A phenylalanine on one of the target's helices, with an arginine beside it and a strand close by, marked the site for this nanobody. The target was a DUF4174 domain-containing protein from Alphaproteobacteria, possibly just one domain of it.

Target: MPDDPLGRYRWQSRILLLFAPNPDDPAIRQQLDLLRAESAGARERDLLVVLVVADSARTLDGGRIGARDALRARFAAPADRFRVVLVGKDGGAKLSSDQPIAAGRLFRTIDRMPMRRREMGGAQGE

Starting nanobody: QVQLQESGGGLVQPGGSLRLSCAASGSTSSIFVMGWYRQVPGKERELVATINSDGDTGFADSARGRFTISRGNAKNTVYLQMNNLKPEDTAVYYCWSTYFDGDYGGTWGQGTQVTVSS

A model of the two together, with the target as the first chain:
């Protein structure tokens, strides 16, 4: 199996990877503001945000992921601009953009995934 | 549903070069990233190089500077040019691709053997 810096999250979380050249990139703040406005929906979908910037990859609460260069290489992230990638619980890329993505678009994309449909059916107790 | 077919592997002396090809067929319009991983027996597959639909590239440290990755004319083929090969580069090389279709992450080719030995 490939060495996967996101492996601990496989089948547990969906990941929103924010790649940027600098931690001060305004697109990072813009993306985070969009998600903060819809935090309950993001939590319901097990969505974890990972910042991949100049010196590190970490979760929003500061937890180190490691392997920053491996993440940039795996997703062929541009060196000179913002890129956001939605990664499913299966570890596959589901959506990508050079601009921040509205929470509604992220949620609609997630809600079409087979794993998400099973979660919603299982949560109903059927 | 995309199928990936590798070619170009073989035996080469240290310092030599090889060019690997990966052709994608099927529903290729959803391809997000294509690239190469390699595997030494008993170890996990490791990233070598990737290229996205915009032409941005990514490389593992072991490949940076020695390998290049490019896309073919139809954009359904990627090439890995491997220069200054070392015995440590001996592995099975797998083409890999990811998609935007929402079911699962990527798909893998069958692999092609690269052996660097005198």
């Amino acid at each position: 199996m490939p060495d996967d810096p996101l492996g601990r999250y496989r089948w547990q979380s969906r990941i929103l990877l924010l790649f940027a050249p600098n931690p001060d990139d305004p697109a990072i703040r813009q993306q985070l503001d969009l998600l903060r406005a819809e935090s309950a929906g993001a939590r319901e979908r097990d969505l974890l945000v990972v910042l991949v910037v100049a010196d590190s990859a970490r979760t929003l609460d500061g937890g180190r992921i490691g392997a920053r260069d491996a993440l940039r290489a795996r997703f062929a992230a541009p060196a000179d601009r913002f890129r956001v990638v939605l990664v499913g619980k299966d570890g596959g890329a589901k959506l990508s953009s050079d601009q921040p993505i509205a929470a509604g678009r992220l949620f609609r994309t997630i809600d079409r995934m087979p794993m998400r449909r099973r979660e919603m059916g299982g949560a109903q107790g059927e | 549903q995309v199928q990936l077919q590798e070619s170009g592997g073989g035996l080469v002396q240290p310092g030599g070069s090889l060019r690997l090809s990966c052709a994608a067929s099927g529903s290729t319009s959803s391809i997000f990233v294509m690239g190469w991983y390699r595997q030494v027996p008993g170890k996990e597959r490791e990233l070598v190089a990737t290229i996205n639909s915009d032409g941005d590239t990514g490389f593992a440290d072991s490949a940076r500077g020695r390998f290049t990755i490019s896309r073919g004319n139809a954009k359904n083929t990627v090439y890995l040019q491997m220069n200054n090969l070392k015995p440590e580069d001996t592995a099975v090389y797998y083409c890999w691709s990811t998609y935007f279709d929402g079911d699962y992450g990527g798909t893998w080719g069958q692999g092609t053997q690269v052996t660097v030995s005198s």

Every structure and binding effect here is a model's best guess, not a measurement. Residues are numbered sequentially along each chain, not by an antibody scheme. Mutations were always in the nanobody, and each mutant was compared with the incumbent, the best design so far.

The first mutant combined F32L, T57F, G58L and Y104F. In CDR1, F32 lay against the target's F75, V85, A93 and S96. In CDR2, T57 and G58 grazed the target around A76, while Y104 in CDR3 rested on its D90 and made a backbone hydrogen bond there. The result was a large predicted loss. The mutant could not be placed reliably, leaving no new contacts to explain why.

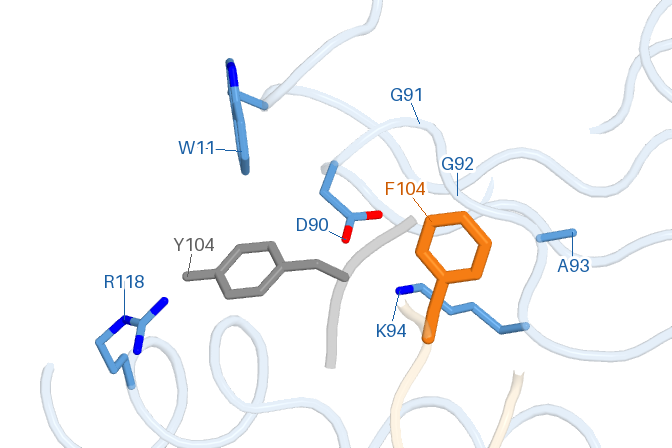
Y104F overlaid on the incumbent's pose near target D90 and K94, with the old side chain gray, the new one orange and target residues blue. Only one of the repeated predictions is pictured each time, with dashes for its possible hydrogen bonds; the text follows the consensus of the predictions, so the two can differ.

Next came D56S, G58D and F100L. D56 touched the target's P78 and formed salt bridges with R81 and R83, and F100 lay along its strand from K94 to S96. This mutant was predicted to bind far worse, again with an uncertain position. Losing the salt bridges may have hurt, but nothing isolated that effect.

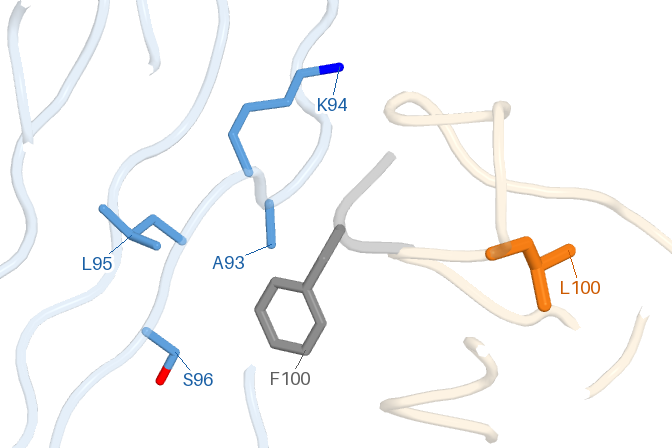
F100L overlaid on the incumbent's pose, beside target A93 to S96.

D56Y and G58D were then paired with D103Y and Y104Q, replacing CDR3 residues that rested on the target's P114 and D90. The set was predicted to be strongly deleterious. No dependable structure emerged to show which loop suffered.

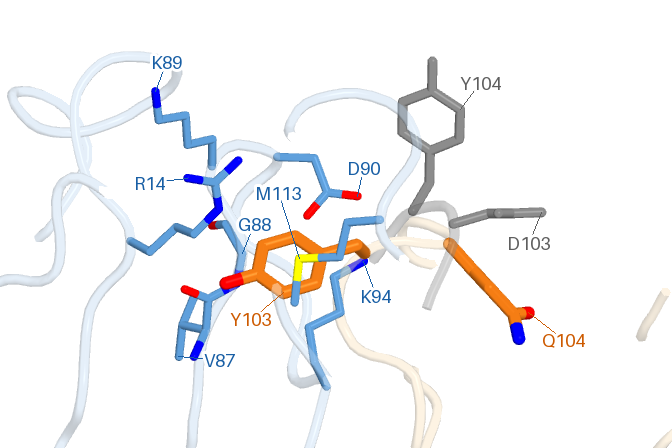
D103Y and Y104Q overlaid on the incumbent's pose, near target D90, K94 and M113.

Another mutant carried D54S, G58Y and Y99D. D54 formed a salt bridge with the target's R83 but also sat near its like-charged D98, and Y99 only brushed A93. Predicted binding fell sharply, and the placement was unreliable. Every mutant that enlarged G58 had lost, so room beside the target's helix may be tight, though other mutations always came along.

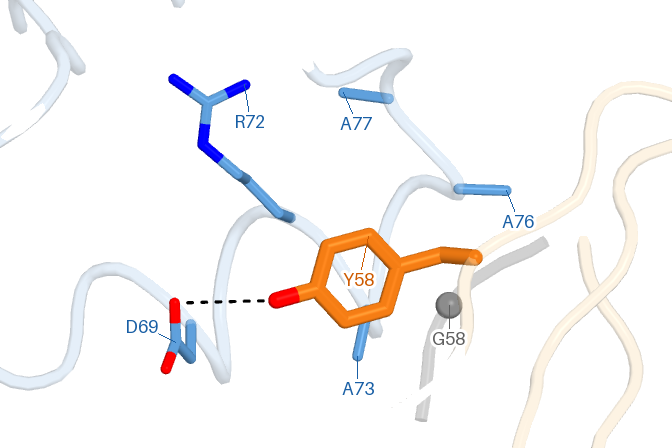
G58Y beside target R72, A73 and A76.

N52L, F100E and G102S followed. N52 hydrogen-bonded to the backbone of the target's A76, F100 covered the strand, and G102 skimmed its K94. A large loss was predicted, with no clear binding geometry. Leucine's side chain cannot hydrogen-bond as asparagine's does, which is one possible cause.

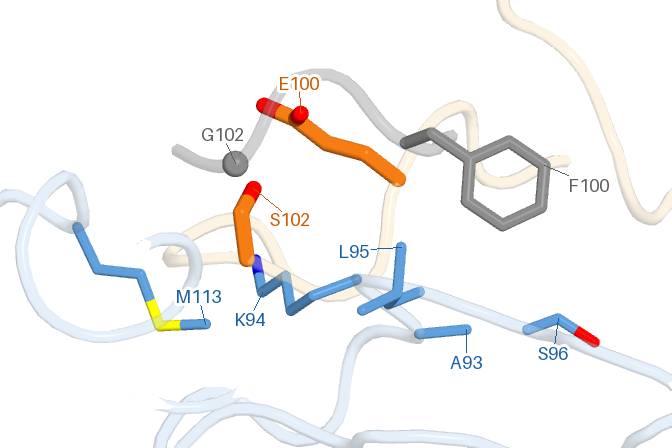
F100E and G102S overlaid on the incumbent's pose, along target A93 to S96.

F100Y and G105R added a hydroxyl to the ring on the strand and a long, positive side chain where glycine had lightly touched the target's D90 and G92. The pair was predicted to bind far worse. Arginine near aspartate sounds attractive, but no trustworthy structure supported a salt bridge.

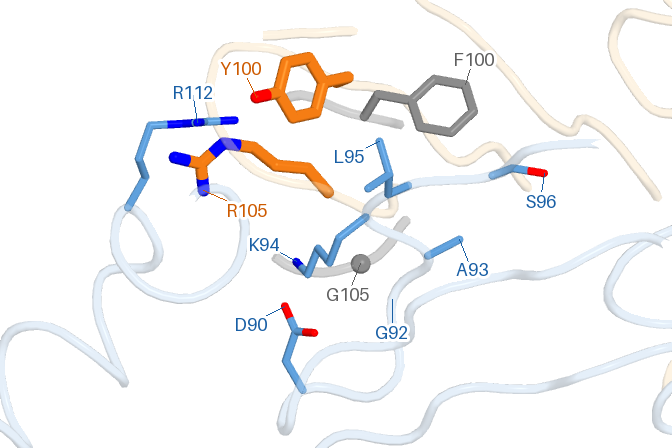
F100Y and G105R overlaid on the incumbent's pose, near target D90, G92 and K94.

F100Y was also tried with T57Y, F59I and D103T. T57 and F59 sat at the fringe, by the target's A76 and A73, and D103 leaned on P114. This too gave a large predicted loss and no settled complex, so the cause stayed open.

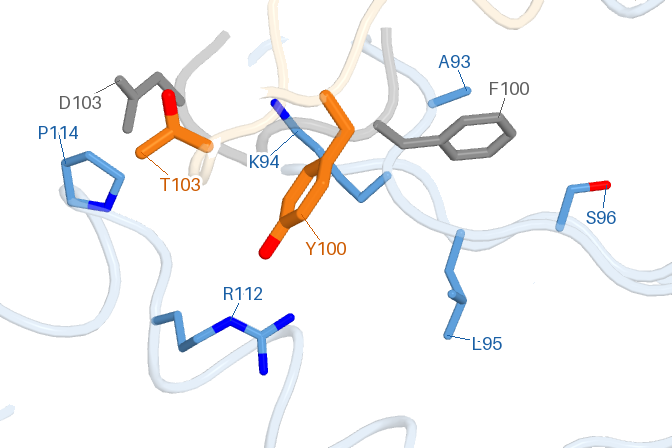
F100Y and D103T overlaid on the incumbent's pose, near target K94, L95 and P114.

F32I and N52S shrank both the side chain against the target's F75 and strand and the one bonded to its A76. The mutant was predicted to bind worse, though the drop was milder than the earlier ones. Its position was doubtful, but serine may have been too short to keep the hydrogen bond.

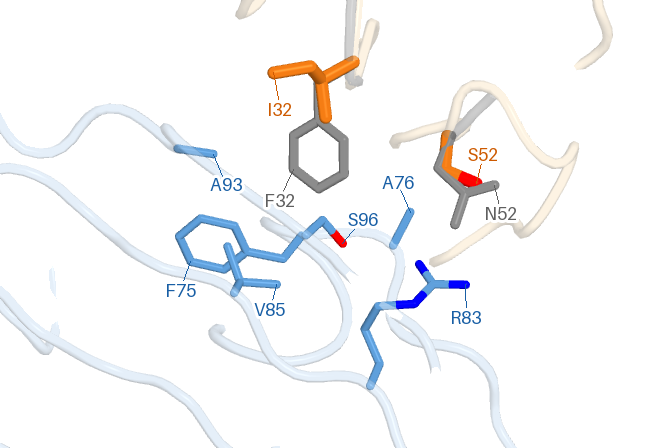
F32I and N52S overlaid on the incumbent's pose, near target F75, A76 and A93.

T28I and F32V stayed within CDR1, where T28 had no lasting contact and F32 spanned the target's helix and strand. They were predicted to be strongly deleterious, with no reliable placement. In this background, valine may have left the ring's space unfilled.

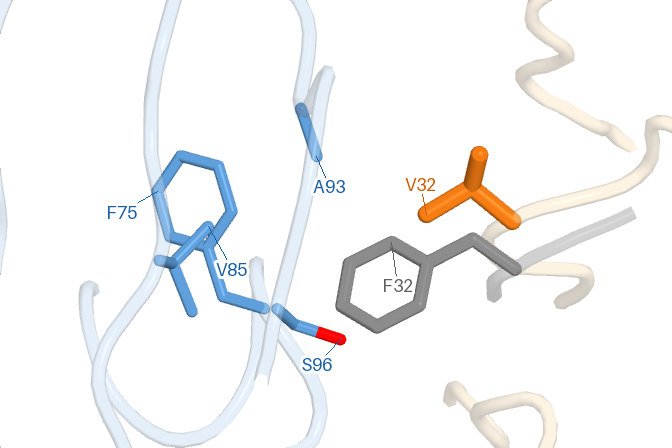
F32V facing target F75, V85, A93 and S96.

D56N, F100M, G102R and Y104N neutralized the partner of the target's R81 and R83 and altered the CDR3 residues along its K94 and D90. The prediction was a large loss. The complex was too uncertain to single out a cause.

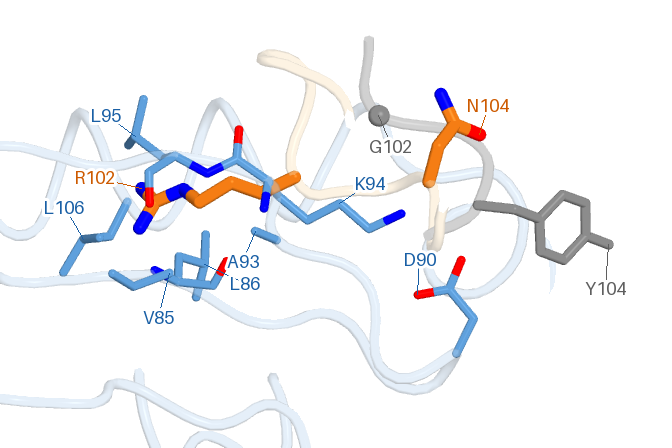
Y104N and G102R overlaid on the incumbent's pose, near target D90, A93 and K94.

In CDR2, I51L, D56K and T57N changed the acid facing those arginines, plus two residues that glanced off the target's A76. Far worse binding was predicted, without a credible structure. Lysine would presumably be repelled by the arginines.

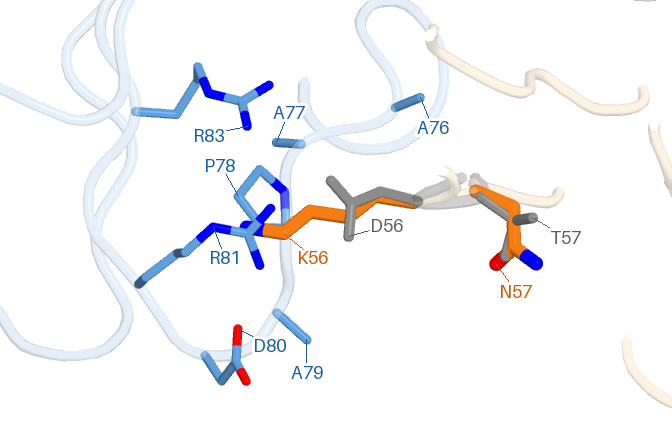
D56K and T57N overlaid on the incumbent's pose, near target P78, R81 and R83.

D54E, D56T, Y104E and G105D reworked both acids at the target's R83 and both residues beside its D90. Again there was a large predicted loss and no firm placement. Two new acids next to D90 could have been repulsive.

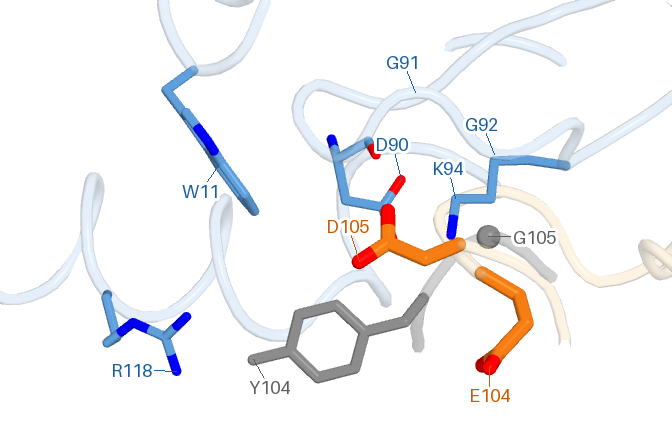
Y104E and G105D overlaid on the incumbent's pose, near target D90, G92 and K94.

F100S and Y104T replaced the aromatics on the target's K94 to S96 and D90 with small polar residues. They brought a large predicted gain, and this mutant became the incumbent. S100 touched only K94, while T104 kept the backbone hydrogen bond to D90. The nanobody's T98 now rested on the target's A93, and its D103 gained a hydrogen bond to the M115 backbone and a salt bridge with R118. Shedding both rings may have let CDR3 settle differently, though neither mutation was tested alone.

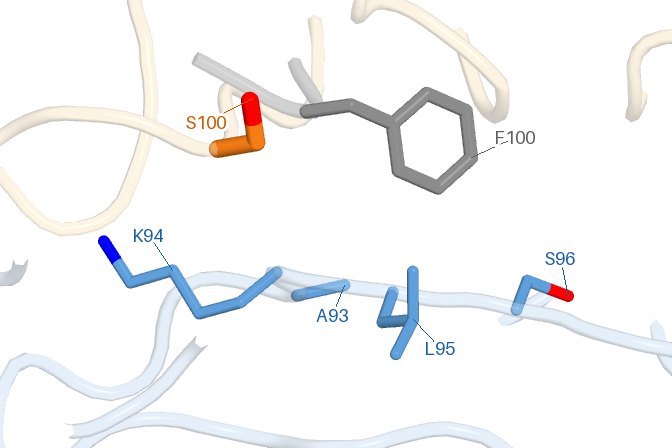
F100S beside target A93 to S96.

On that background came F32I, V33I and T104R. F32 now lay along the target's A93 to S96, V33 touched F75, and T104 bonded to D90. The mutant was predicted to bind better and took over as incumbent. I32 kept A93 and K94, I33 reached both F75 and A93, and R104 retained the backbone bond, with no salt bridge seen. The nanobody's T98 picked up the target's G92.

There were costs: binder D54 lost a salt bridge to R81, S100 and D103 came off K94 and P114, and D56 neared the target's D98. Better filling between helix and strand by I33 may have outweighed them. F32I had been part of an earlier loss, so its effect probably depended on its company.

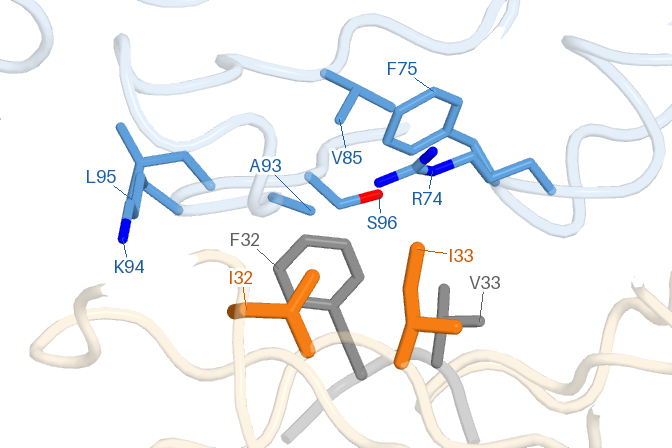
F32I and V33I between target F75 and A93 to S96.

I32V, D56L, T98D and D103E came next. I32 touched the target's A93 and K94, and D56 still paired with R81 and R83 while sitting near its acidic D98. The nanobody's T98 rested on G92 and A93, and D103 skimmed D90 and K94. The set was predicted to be beneficial and was carried forward.

The new binder D98 kept threonine's contacts and added a salt bridge with the target's R74 and a hydrogen bond to the A93 backbone. V32 also reached L95, E103 lay on P114, and the nanobody's W96 regained R74. L56 rested on P78 and R83, trading salt bridges for nonpolar contact and removing a likely repulsion. The bonds at position 98 were a plausible source of the gain, but the four mutations shared the credit.

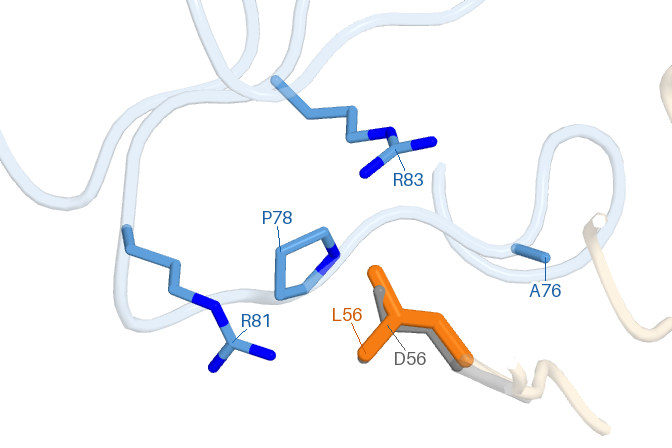
D56L beside target P78, R81 and R83.

I51V, F59P, D98E and G102P were then tried. I51 and F59 grazed the target's A76 and A73, binder D98 held R74 and A93, and G102 made a backbone hydrogen bond to K94. This mutant was predicted to bind far worse, and the incumbent stayed. No reliable complex emerged, but proline lacks a backbone NH to donate, and glutamate may have been too long for aspartate's niche.

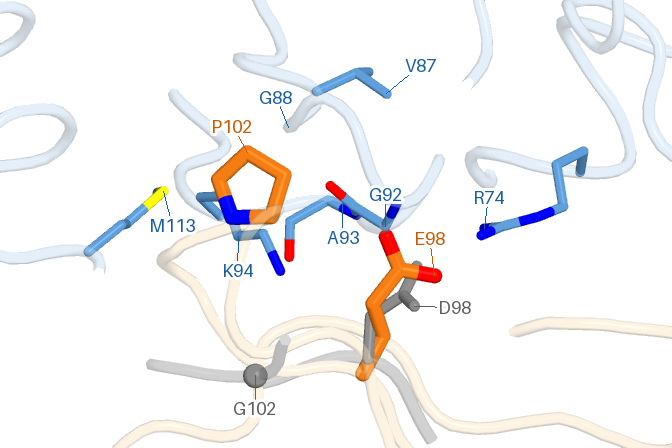
D98E and G102P overlaid on the incumbent's pose, near target R74, A93 and K94.

The best design therefore carried F32V, V33I, D56L, T98D, F100S, D103E and Y104R. It had a confidently modelled interface and was predicted to bind far better than the start.

Final nanobody: QVQLQESGGGLVQPGGSLRLSCAASGSTSSIVIMGWYRQVPGKERELVATINSDGLTGFADSARGRFTISRGNAKNTVYLQMNNLKPEDTAVYYCWSDYSDGERGGTWGQGTQVTVSS

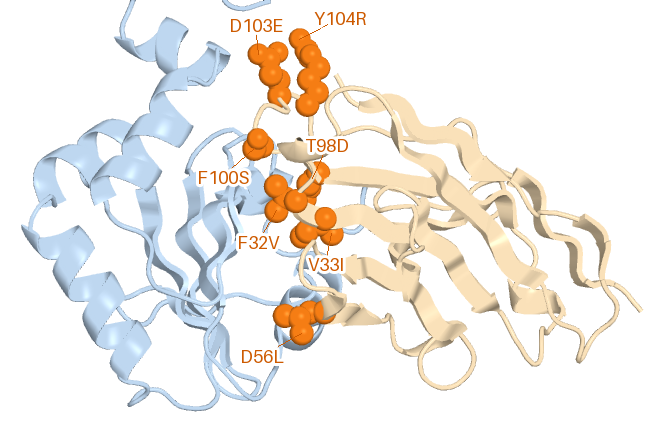
The final complex, with the target pale blue, the nanobody pale orange and side chains that differ from the start as orange spheres.

For this target, the predictions favored compact, branched hydrophobic residues at binder positions 32 and 33, against F75 and the A93 strand. They favored aspartate at 98 facing R74, which the nanobody's L47, T50 and W96 also touched. In CDR2, T50 and N52 bonded to the target's backbone at A73 and A76, D54 paired with R83, and leucine at 56 could cover P78 and R83. CDR3 did best with a small residue at 100, glutamate at 103 on the target's P114, and backbone bonds from G102 to K94 and from R104 and G105 to D90, with threonine or arginine serving at 104.

The predictions argued against keeping both aromatics at 100 and 104, replacing the glycines at 58, 102 or 105, and putting like charges beside the target's R81, R83 or D90. All of this came from grouped mutations, so the combination is better supported than any single rule.